User: What chemical problem does this site on a bacterial RNA-binding S4 domain-containing protein pose for an antibody Fv?

Target: MVETSGPAIRLDKWLWHARFVKTRGLGADYAERGRVRLNGQPALKAHQNIRIGDVLTLGFGPKPRVVRVLGLGERRGPAPEAQMLYEDITPAG

Starting design: VH: EVKLEESGGGLVQPGGSMKLSCVASRFSSNKPSVNWVRQSPEKGLEWVAQIFEDYGEIATHYAESVKGRFTISRDDSKSSVYLQMNNLRAEDTGIYYCTGVPFTNWGQGTLVTVSA VL: DIVMTQAAPSVPVTPGESVSISCRSSKSVQTSSGVNLLYWFLQRPGQSPQLLIYRASTRASGVPDRFSGSGSGTAFTLRISRVEAEDVGVYYCMQALESPYTFGAGTKLELK

The predicted pose of the binder on its target:
């Protein structure tokens, strides 16, 4: 079941695992400043839970990136491992 | 989905140089993260290089077999990634694919033949 | 580097039958949380590789449910039930636990 009660991770921690931010604190700051949307809705808090299959819109630069969560990770690993945690699905249009 | 298209392959002498291009969809203005993967009958699929954004900064990684000879670069204004290949060897012969992260989108491939 | 081994270079199959393709790694590709960073691709004749399965058992979008992946650690299996003509091609496994990404040599699925 795609939206099952499977494992979840905090948004700030996931951003750190996926190497979008160098620290969880920066991840928390971006979330709290409204730079992240979860499944089309503003992510209101750094501790917002996310799950495999969720779609995040990351407003970290001049144009947003849209990524689908493919894995939660358990650590901030090297870049090859981190890259497998998501798929960039930013619209072509 | 992002569409990827490779170009720039062809015949080159050992010791020569060649530049491959990978163009992402013209409507994508994102900073593309791509891998180059090559395929030959002798070695099968072999990861070659990648360019990606690590903490908002451009980063590159190379397979040991191409380090020092190949350089990957990106032009965000053209949604393009390039692979500059220098000092080419016969073992670099193969079909070169650009593919996204995490390998969910692959271009059609461009053939590079290194032969005396 | 992690070596990925697909022991069978080819597997003949009759349409409608099921087949299994094996892949082994030289070290565990499982993270400490139990996630297997093992991926399967299909390359049909004349085409680029196509992702079928990620994390050992999750089908990529659009992949029919007759494809299923299983296994853990160092040993993995791709199962194709009710094989169809469009399934002909070469199947590759790949690990993504550590750099460099490495692929198996491929297993060619051939119709008898």
């Amino acid at each position: 079941m795609v939206e099952t009660s499977g494992p979840a991770i905090r948004l700030d921690k996931w951003l750190w695992h996926a190497r979008f931010v160098k620290t969880r604190g920066l991840g928390a700051d971006y979330a709290e400043r409204g730079r992240v949307r979860l499944n089309g809705q503003p992510a209101l808090k750094a501790h917002q839970n996310i799950r495999i299959g969720d779609v995040l819109t990351l407003g970290f630069g001049p144009k947003p990136r849209v990524v689908r969560v493919l894995g939660l990770g358990e650590r901030r690993g090297p870049a090859p491992e981190a890259q497998m945690l998501y798929e960039d699905i930013t619209p072509a249009g | 989905e992002v569409k990827l298209e490779e170009s720039g392959g062809g015949l080159v002498q050992p010791g020569g140089s060649m530049k491959l291009s990978c163009v992402a969809s013209r409507f994508s203005s994102n900073k593309p993260s791509v891998n180059w993967v090559r395929q030959s009958p002798e070695k099968g699929l072999e990861w070659v290089a990648q360019i990606f954004e690590d903490y908002g900064e451009i980063a590159t990684h190379y397979a040991e077999s191409v380090k020092g000879r190949f350089t990957i670069s990106r032009d965000d204004s053209k949604s393009s990634v390039y692979l500059q290949m220098n000092n080419l060897r016969a073992e670099d012969t193969g079909i070169y694919y650009c593919t996204g992260v995490p390998f969910t989108n692959w271009g059609q491939g461009t053939l590079v033949t290194v032969s005396a | 580097d992690i070596v990925m081994t697909q022991a069978a270079p080819s597997v003949p199959v009759t349409p409608g039958e099921s087949v299994s393709i094996s892949c082994r790694s030289s070290k565990s590709v499982q993270t400490s949380s139990g996630v297997n960073l093992l991926y399967w691709f299909l390359q049909r004749p004349g085409q680029s590789p196509q992702l079928l399965i990620y994390r050992a058992s999750t089908r990529a979008s659009g992949v029919p449910d007759r494809f299923s992946g299983s296994g853990s650690g160092t040993a993995f299996t791709l199962r194709i039930s009710r094989v169809e003509a469009e399934d002909v091609g070469v199947y590759y496994c790949m690990q993504a636990l550590e750099s460099p990404y490495t692929f198996g040599a491929g297993t060619k699925l051939e119709l008898k």

Model: The antibody must cover greasy patches while accommodating charges of both signs. A short target helix presents P80 and M84 beside polar Q83, with L70 nearby. Basic R19 and R76 face heavy CDR-H2, while acidic E74 and E81 face light CDR-L1.

All structures and binding effects here are computed, and none of these antibodies has been made or assayed. Numbering is sequential along each chain. Antibody residues are labelled heavy or light, and the rest belong to the target.

User: With the start as the working design, what do light Y54R and light A96Y do?

Model: They give a large predicted loss. Light Y54 lies against L70, and light A96 grazes P80, E81 and M84. The variant has no reliable pose, but arginine may suit leucine poorly, and tyrosine may crowd the helix.

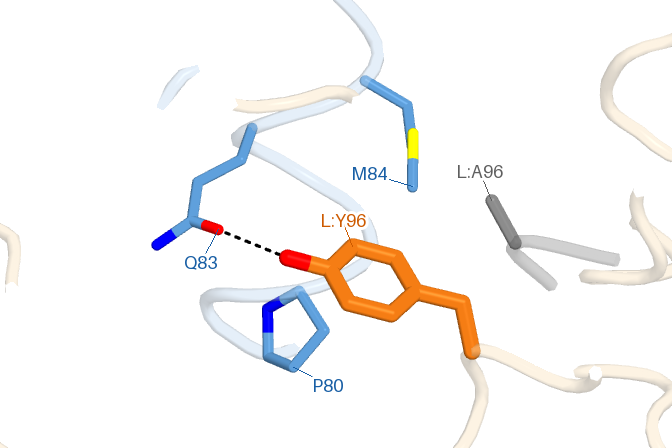
Light A96Y is shown near P80, Q83 and M84, with the old side chain gray, the new one orange and target residues blue. Only one of the repeated predictions is pictured each time, with dashes for its possible hydrogen bonds; a bond that most other predictions lack is treated as absent in the text.

User: What about heavy Y55F with light G34L?

Model: Predicted binding is essentially unchanged, so the start stays. Phenylalanine keeps heavy Y55's backbone hydrogen bond to R19 and its packing against R19, V21, K22 and R76. Only the hydrogen bond to R76 goes, suggesting that the hydroxyl contributes little. Neither residue at light 34 steadily touches the target.

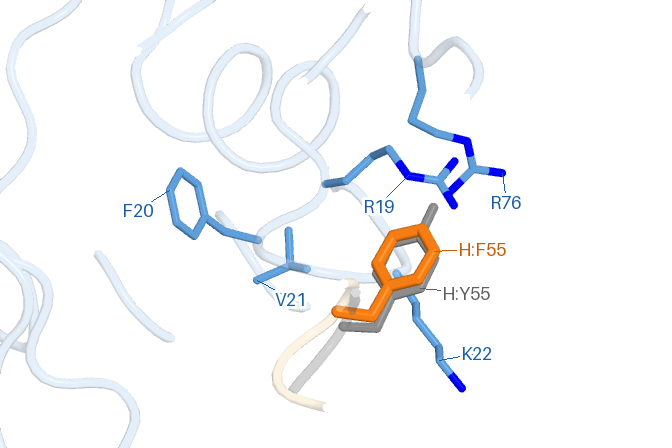
Heavy Y55F is shown with R19, V21, K22 and R76.

User: And heavy N30L with heavy D54S?

Model: This design is predicted to bind far worse, and its placement is uncertain. Heavy N30 only brushes T90, whereas heavy D54 forms a salt bridge with R19. Removing that charge is a plausible cause, though the swaps are not separated.

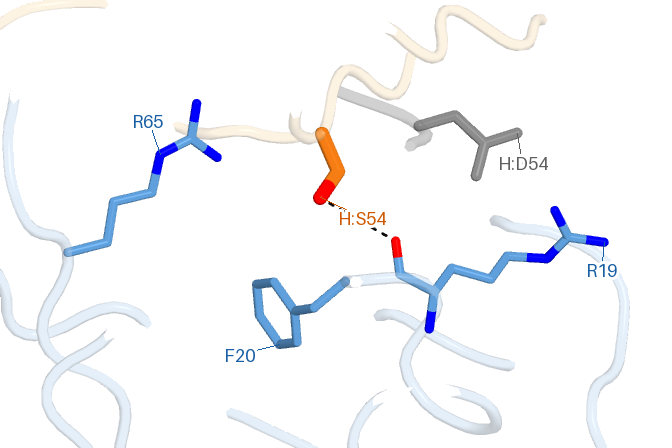
Heavy D54S is shown with R19, F20 and R65.

User: How do light T31K and light A96I fare?

Model: The pair is computed to be strongly unfavorable. Light T31 sits at the fringe of E74 and E81, and light A96 just reaches the helix. Lysine could complement those acids, while branched isoleucine may need too much room, but there is no dependable pose to check either idea.

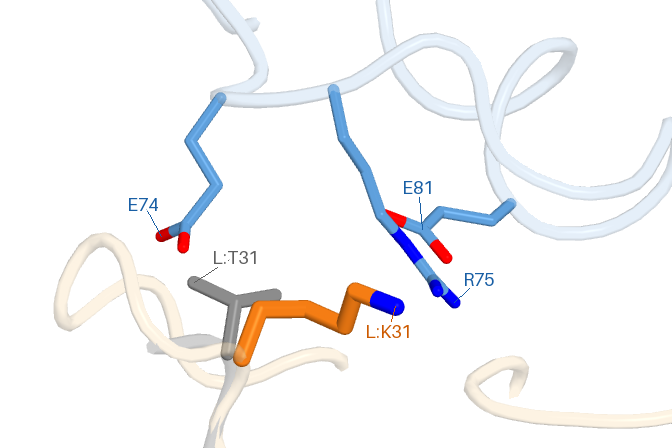
Light T31K, laid onto the earlier pose, is shown with E74, R75 and E81.

User: What happens with heavy F103L and light Y54A?

Model: They are expected to reduce affinity. Both remove a ring from a hydrophobic contact, heavy F103 on M84 and light Y54 on L70. Smaller side chains probably cover these patches less well, although the new arrangement is unresolved.

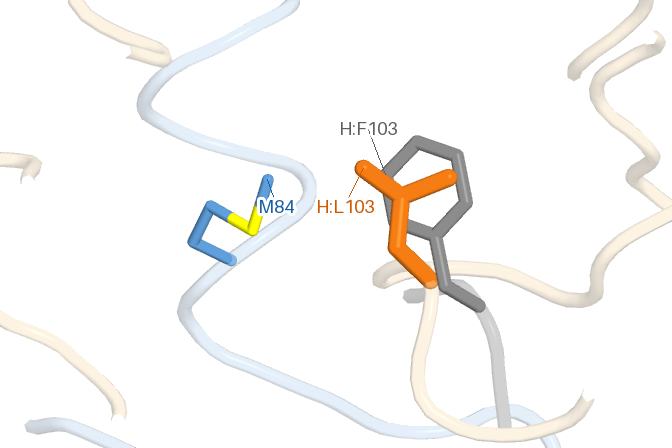
Heavy F103L is shown beside M84.

User: Suppose the swaps are heavy S29E and heavy Q50D?

Model: That makes a much poorer predicted binder, with no settled pose. Heavy S29 has no lasting target contact, but heavy Q50 hydrogen-bonds to Q83. Aspartate is shorter and charged, so it may miss that partner and be costly to bury.

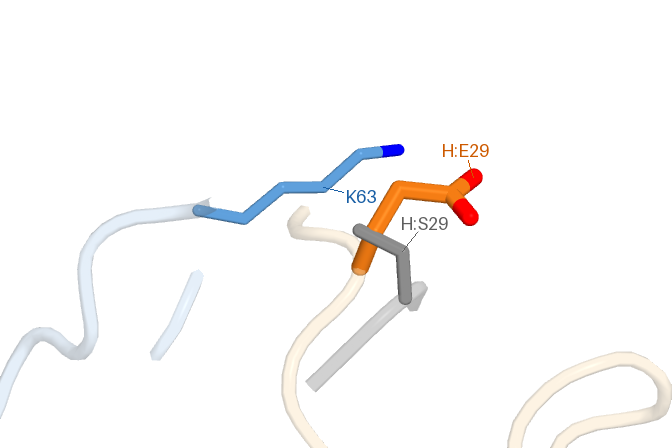
Heavy S29E, laid onto the earlier pose, is shown near K63.

User: What comes of heavy D54T with light S32G?

Model: A large predicted loss follows, and the complex is poorly defined. Threonine cannot reproduce heavy D54's salt bridge to R19. Light S32 has no steady partner, though glycine could loosen its loop.

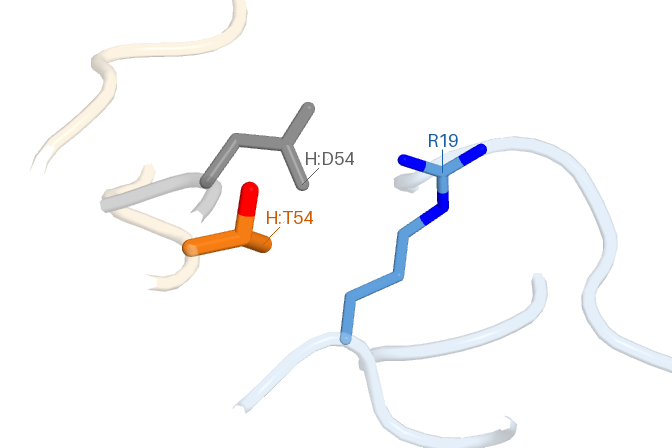
Heavy D54T is shown beside R19.

User: And heavy S29L with light Y54N?

Model: They are computed to be highly unfavorable. Heavy S29 has no regular contact to lose, while light Y54 gives up its ring on L70 for a small polar amide. That could weaken the packing, but the variant cannot be placed with assurance.

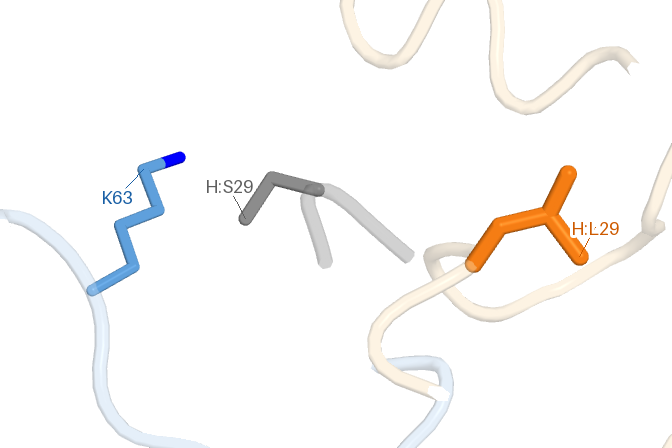
Heavy S29L, laid onto the earlier pose, is shown near K63.

User: What do light S99I and light Y101L do in CDR-L3?

Model: The design is predicted to bind worse. Light S99 merely skims P80, but light Y101 rests on it and hydrogen-bonds to both its backbone and Q83. Leucine has no hydroxyl for those bonds, a possible explanation in the absence of a trustworthy pose.

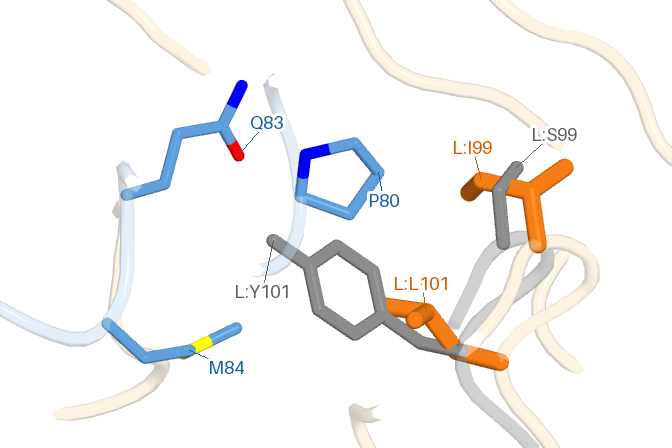
Light Y101L and light S99I are shown with P80, Q83 and M84.

User: How about heavy K31H with heavy Y55E?

Model: This is a predicted gain, and it becomes the working design. Glutamate at heavy 55 gives up much of the ring's packing, but keeps the backbone bond to R19 and the contact with K22, and forms salt bridges with R19 and R76. Elsewhere, heavy V101 and heavy P102 pick up Y86, and heavy V101 makes a backbone bond with D88.

Heavy 31 has no steady contact before or after, so pairing an acid with two arginines is the likelier cause, though it is not isolated.

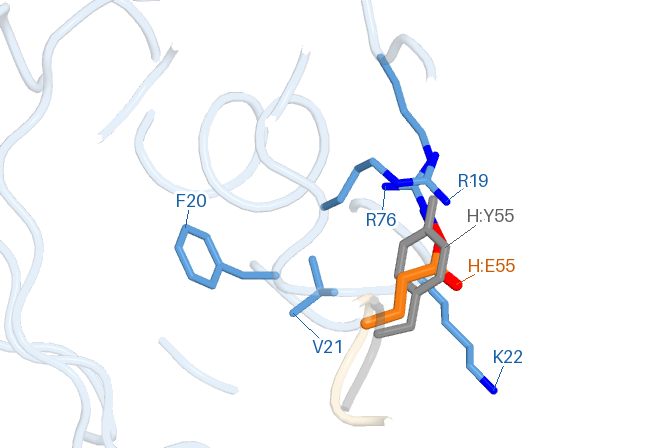
Heavy Y55E is shown with R19, V21, K22 and R76.

User: On that background, what do light T31K and light T58N do?

Model: They are expected to enhance affinity greatly, and both join the working design. Light T31 lies against R75 at this stage, whereas lysine packs along E74 and forms salt bridges with E74 and E81. Light N58 only grazes I52.

The pose also shifts. Heavy S33 now meets P80 and Q83, and heavy E1 makes a backbone bond with T90. Heavy Q50 loses its bond to Q83, heavy F52 leaves A79, and heavy E55 leaves K22. The lysine's charge pairing looks important, so its earlier predicted loss may reflect light A96I or the different background.

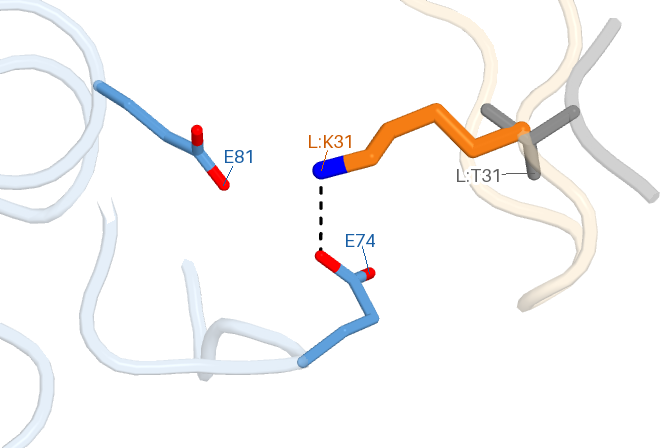
Light T31K is shown with E74 and E81, the old binder laid onto the new pose.

User: What about heavy S33T with heavy D54S?

Model: The result is a poorer predicted binder. Threonine preserves heavy S33's contacts with P80 and Q83. Heavy D54 now bridges to R19, packs against P78 and A79, and hydrogen-bonds to the A79 backbone, and serine holds none of these. That points toward the missing aspartate.

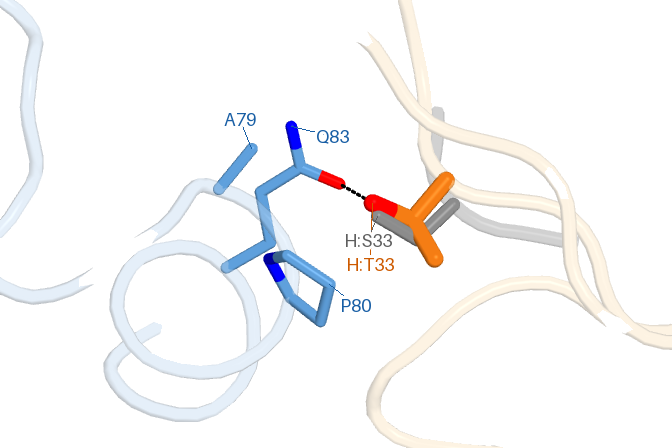
Heavy S33T is shown with A79, P80 and Q83.

User: And heavy F52N with light Y54R?

Model: The predicted loss is large, and no convincing pose emerges. Heavy F52 covers P80, while light Y54 now spans I52 and L70. Polar replacements seem ill suited to both nonpolar surfaces.

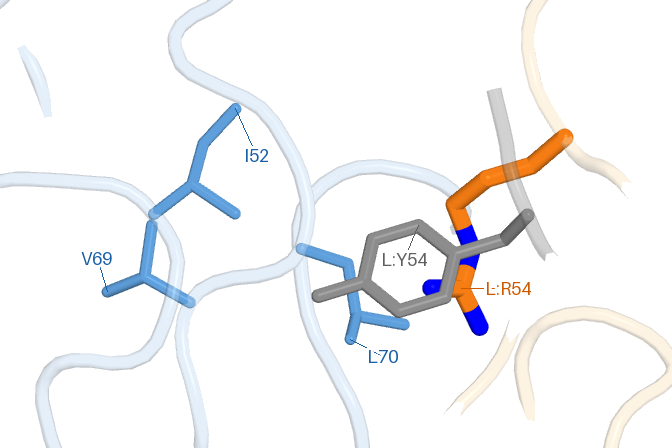
Light Y54R is shown with I52, V69 and L70.

User: How do heavy F52V and light S61L compare?

Model: They are predicted to bind much worse than the working design. Valine still touches P80, but neighboring heavy D54 loses its P78 packing and its bond to the A79 backbone, so the ring may help seat that loop. Leucine at light 61 also forfeits serine's hydrogen bond to R68, only brushing R68, E87 and I89.

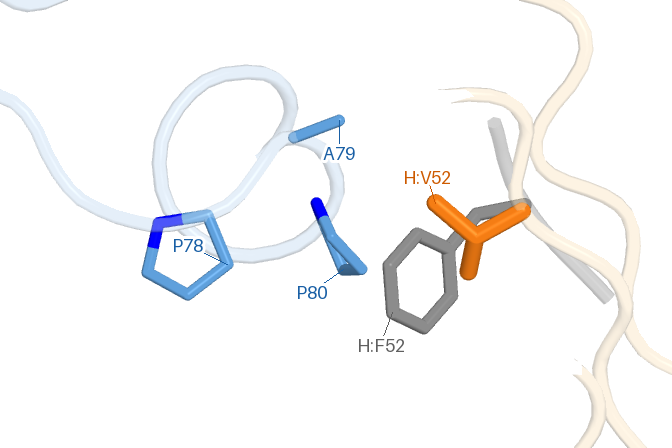
Heavy F52V is shown with P78, A79 and P80.

User: What is the effect of heavy R26K with heavy T104V?

Model: Computed binding hardly changes, and neither swap is kept. Lysine drops heavy R26's contact with A92, while valine sits against E87 as heavy T104 does. Neither the A92 contact nor the threonine hydroxyl appears essential in this pose.

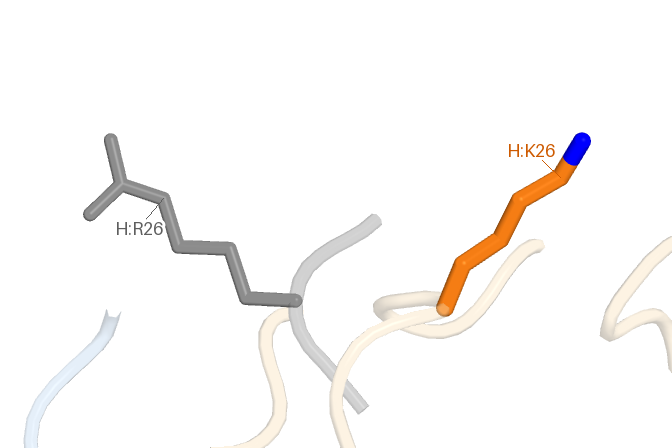
Heavy R26K is shown with the old binder laid onto the new pose and no target residue close enough to draw.

User: What about heavy D54E with light Y54G?

Model: The combination is computed to be unfavorable. Glutamate retains the R19 salt bridge, the P78 contact and the A79 backbone bond, though it stops packing on A79. Glycine abandons I52 and L70, and light R55 moves against L70. The missing ring seems the greater cost, with arginine an incomplete substitute.

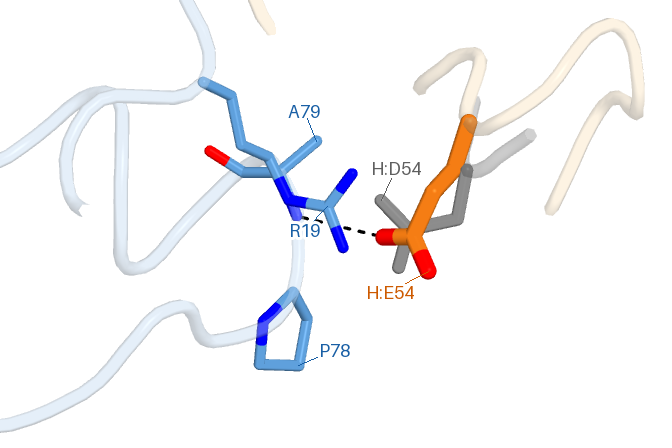
Heavy D54E is shown with R19, P78 and A79.

User: And heavy N30D with light K31R?

Model: They are expected to reduce affinity. Heavy 30 goes from packing against R65 to a salt bridge with it, but arginine at light 31 pairs only with E81 and loses E74. The added bridge apparently does not make up for this, so positive charge alone may be insufficient at light 31.

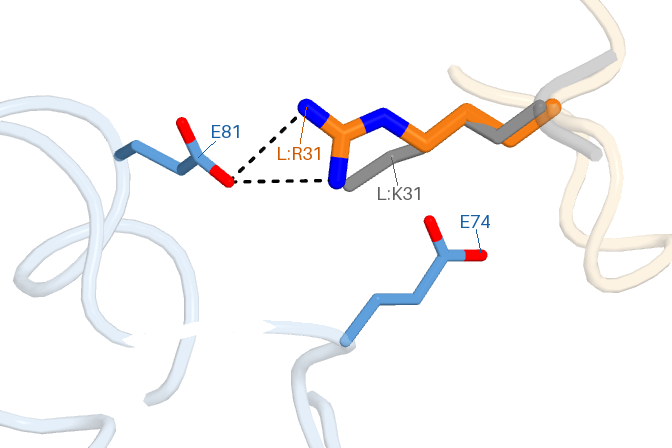
Light K31R is shown with E74 and E81.

User: What if light K31R comes with light Y54V?

Model: That is a far poorer predicted binder. Here arginine keeps E74, loses E81 and approaches the like charge of R75. Valine holds L70 but no longer reaches I52. Either could contribute, but in both arginine designs only one of lysine's two salt bridges survives.

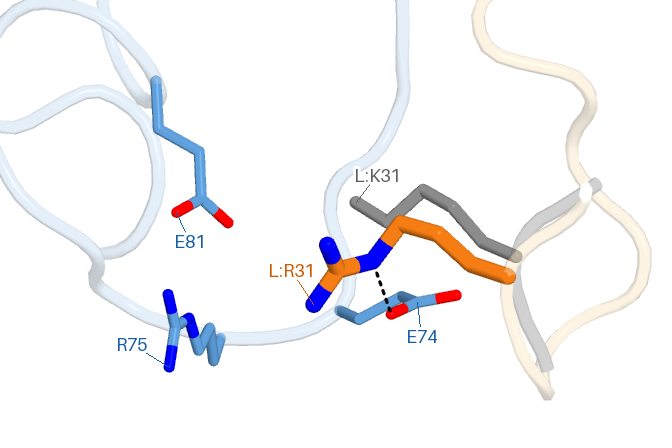
Light K31R is shown with E74, R75 and E81.

User: Which design is best overall?

Model: It carries heavy K31H, heavy Y55E, light T31K and light T58N. It is predicted to bind far better than the start, and its modelled interface is well defined.

Its sequence: VH: EVKLEESGGGLVQPGGSMKLSCVASRFSSNHPSVNWVRQSPEKGLEWVAQIFEDEGEIATHYAESVKGRFTISRDDSKSSVYLQMNNLRAEDTGIYYCTGVPFTNWGQGTLVTVSA VL: DIVMTQAAPSVPVTPGESVSISCRSSKSVQKSSGVNLLYWFLQRPGQSPQLLIYRASNRASGVPDRFSGSGSGTAFTLRISRVEAEDVGVYYCMQALESPYTFGAGTKLELK

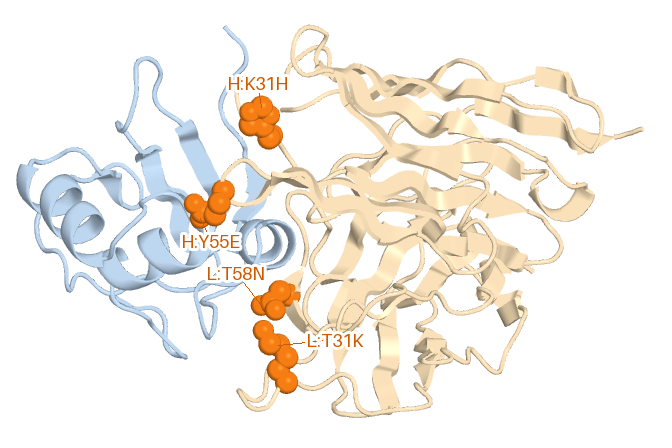
The final complex is shown with the target pale blue, the binder pale orange and side chains that differ from the start as orange spheres.

User: What does this target want from a binder?

Model: The predictions favor matched charges around a hydrophobic center, although paired swaps leave individual contributions uncertain. On the basic side, they favor acids at heavy 54 for R19 and at heavy 55 for R19 and R76. On the acidic side, they favor lysine at light 31, reaching both E74 and E81.

Between these, they favor keeping the rings of heavy F52 on P80, heavy F103 on M84, and light Y54 on I52 and L70. Heavy V101, heavy P102 and light Y39 complete the cover over M84, while small hydroxyl side chains at heavy 33 and light 61 supply hydrogen bonds to Q83 and R68.

The modelled results argue against replacing those rings with smaller or charged residues, removing the acid at heavy 54, or using arginine at light 31. More tentatively, they discourage bulk at light 96 and losing the tyrosine at light 101.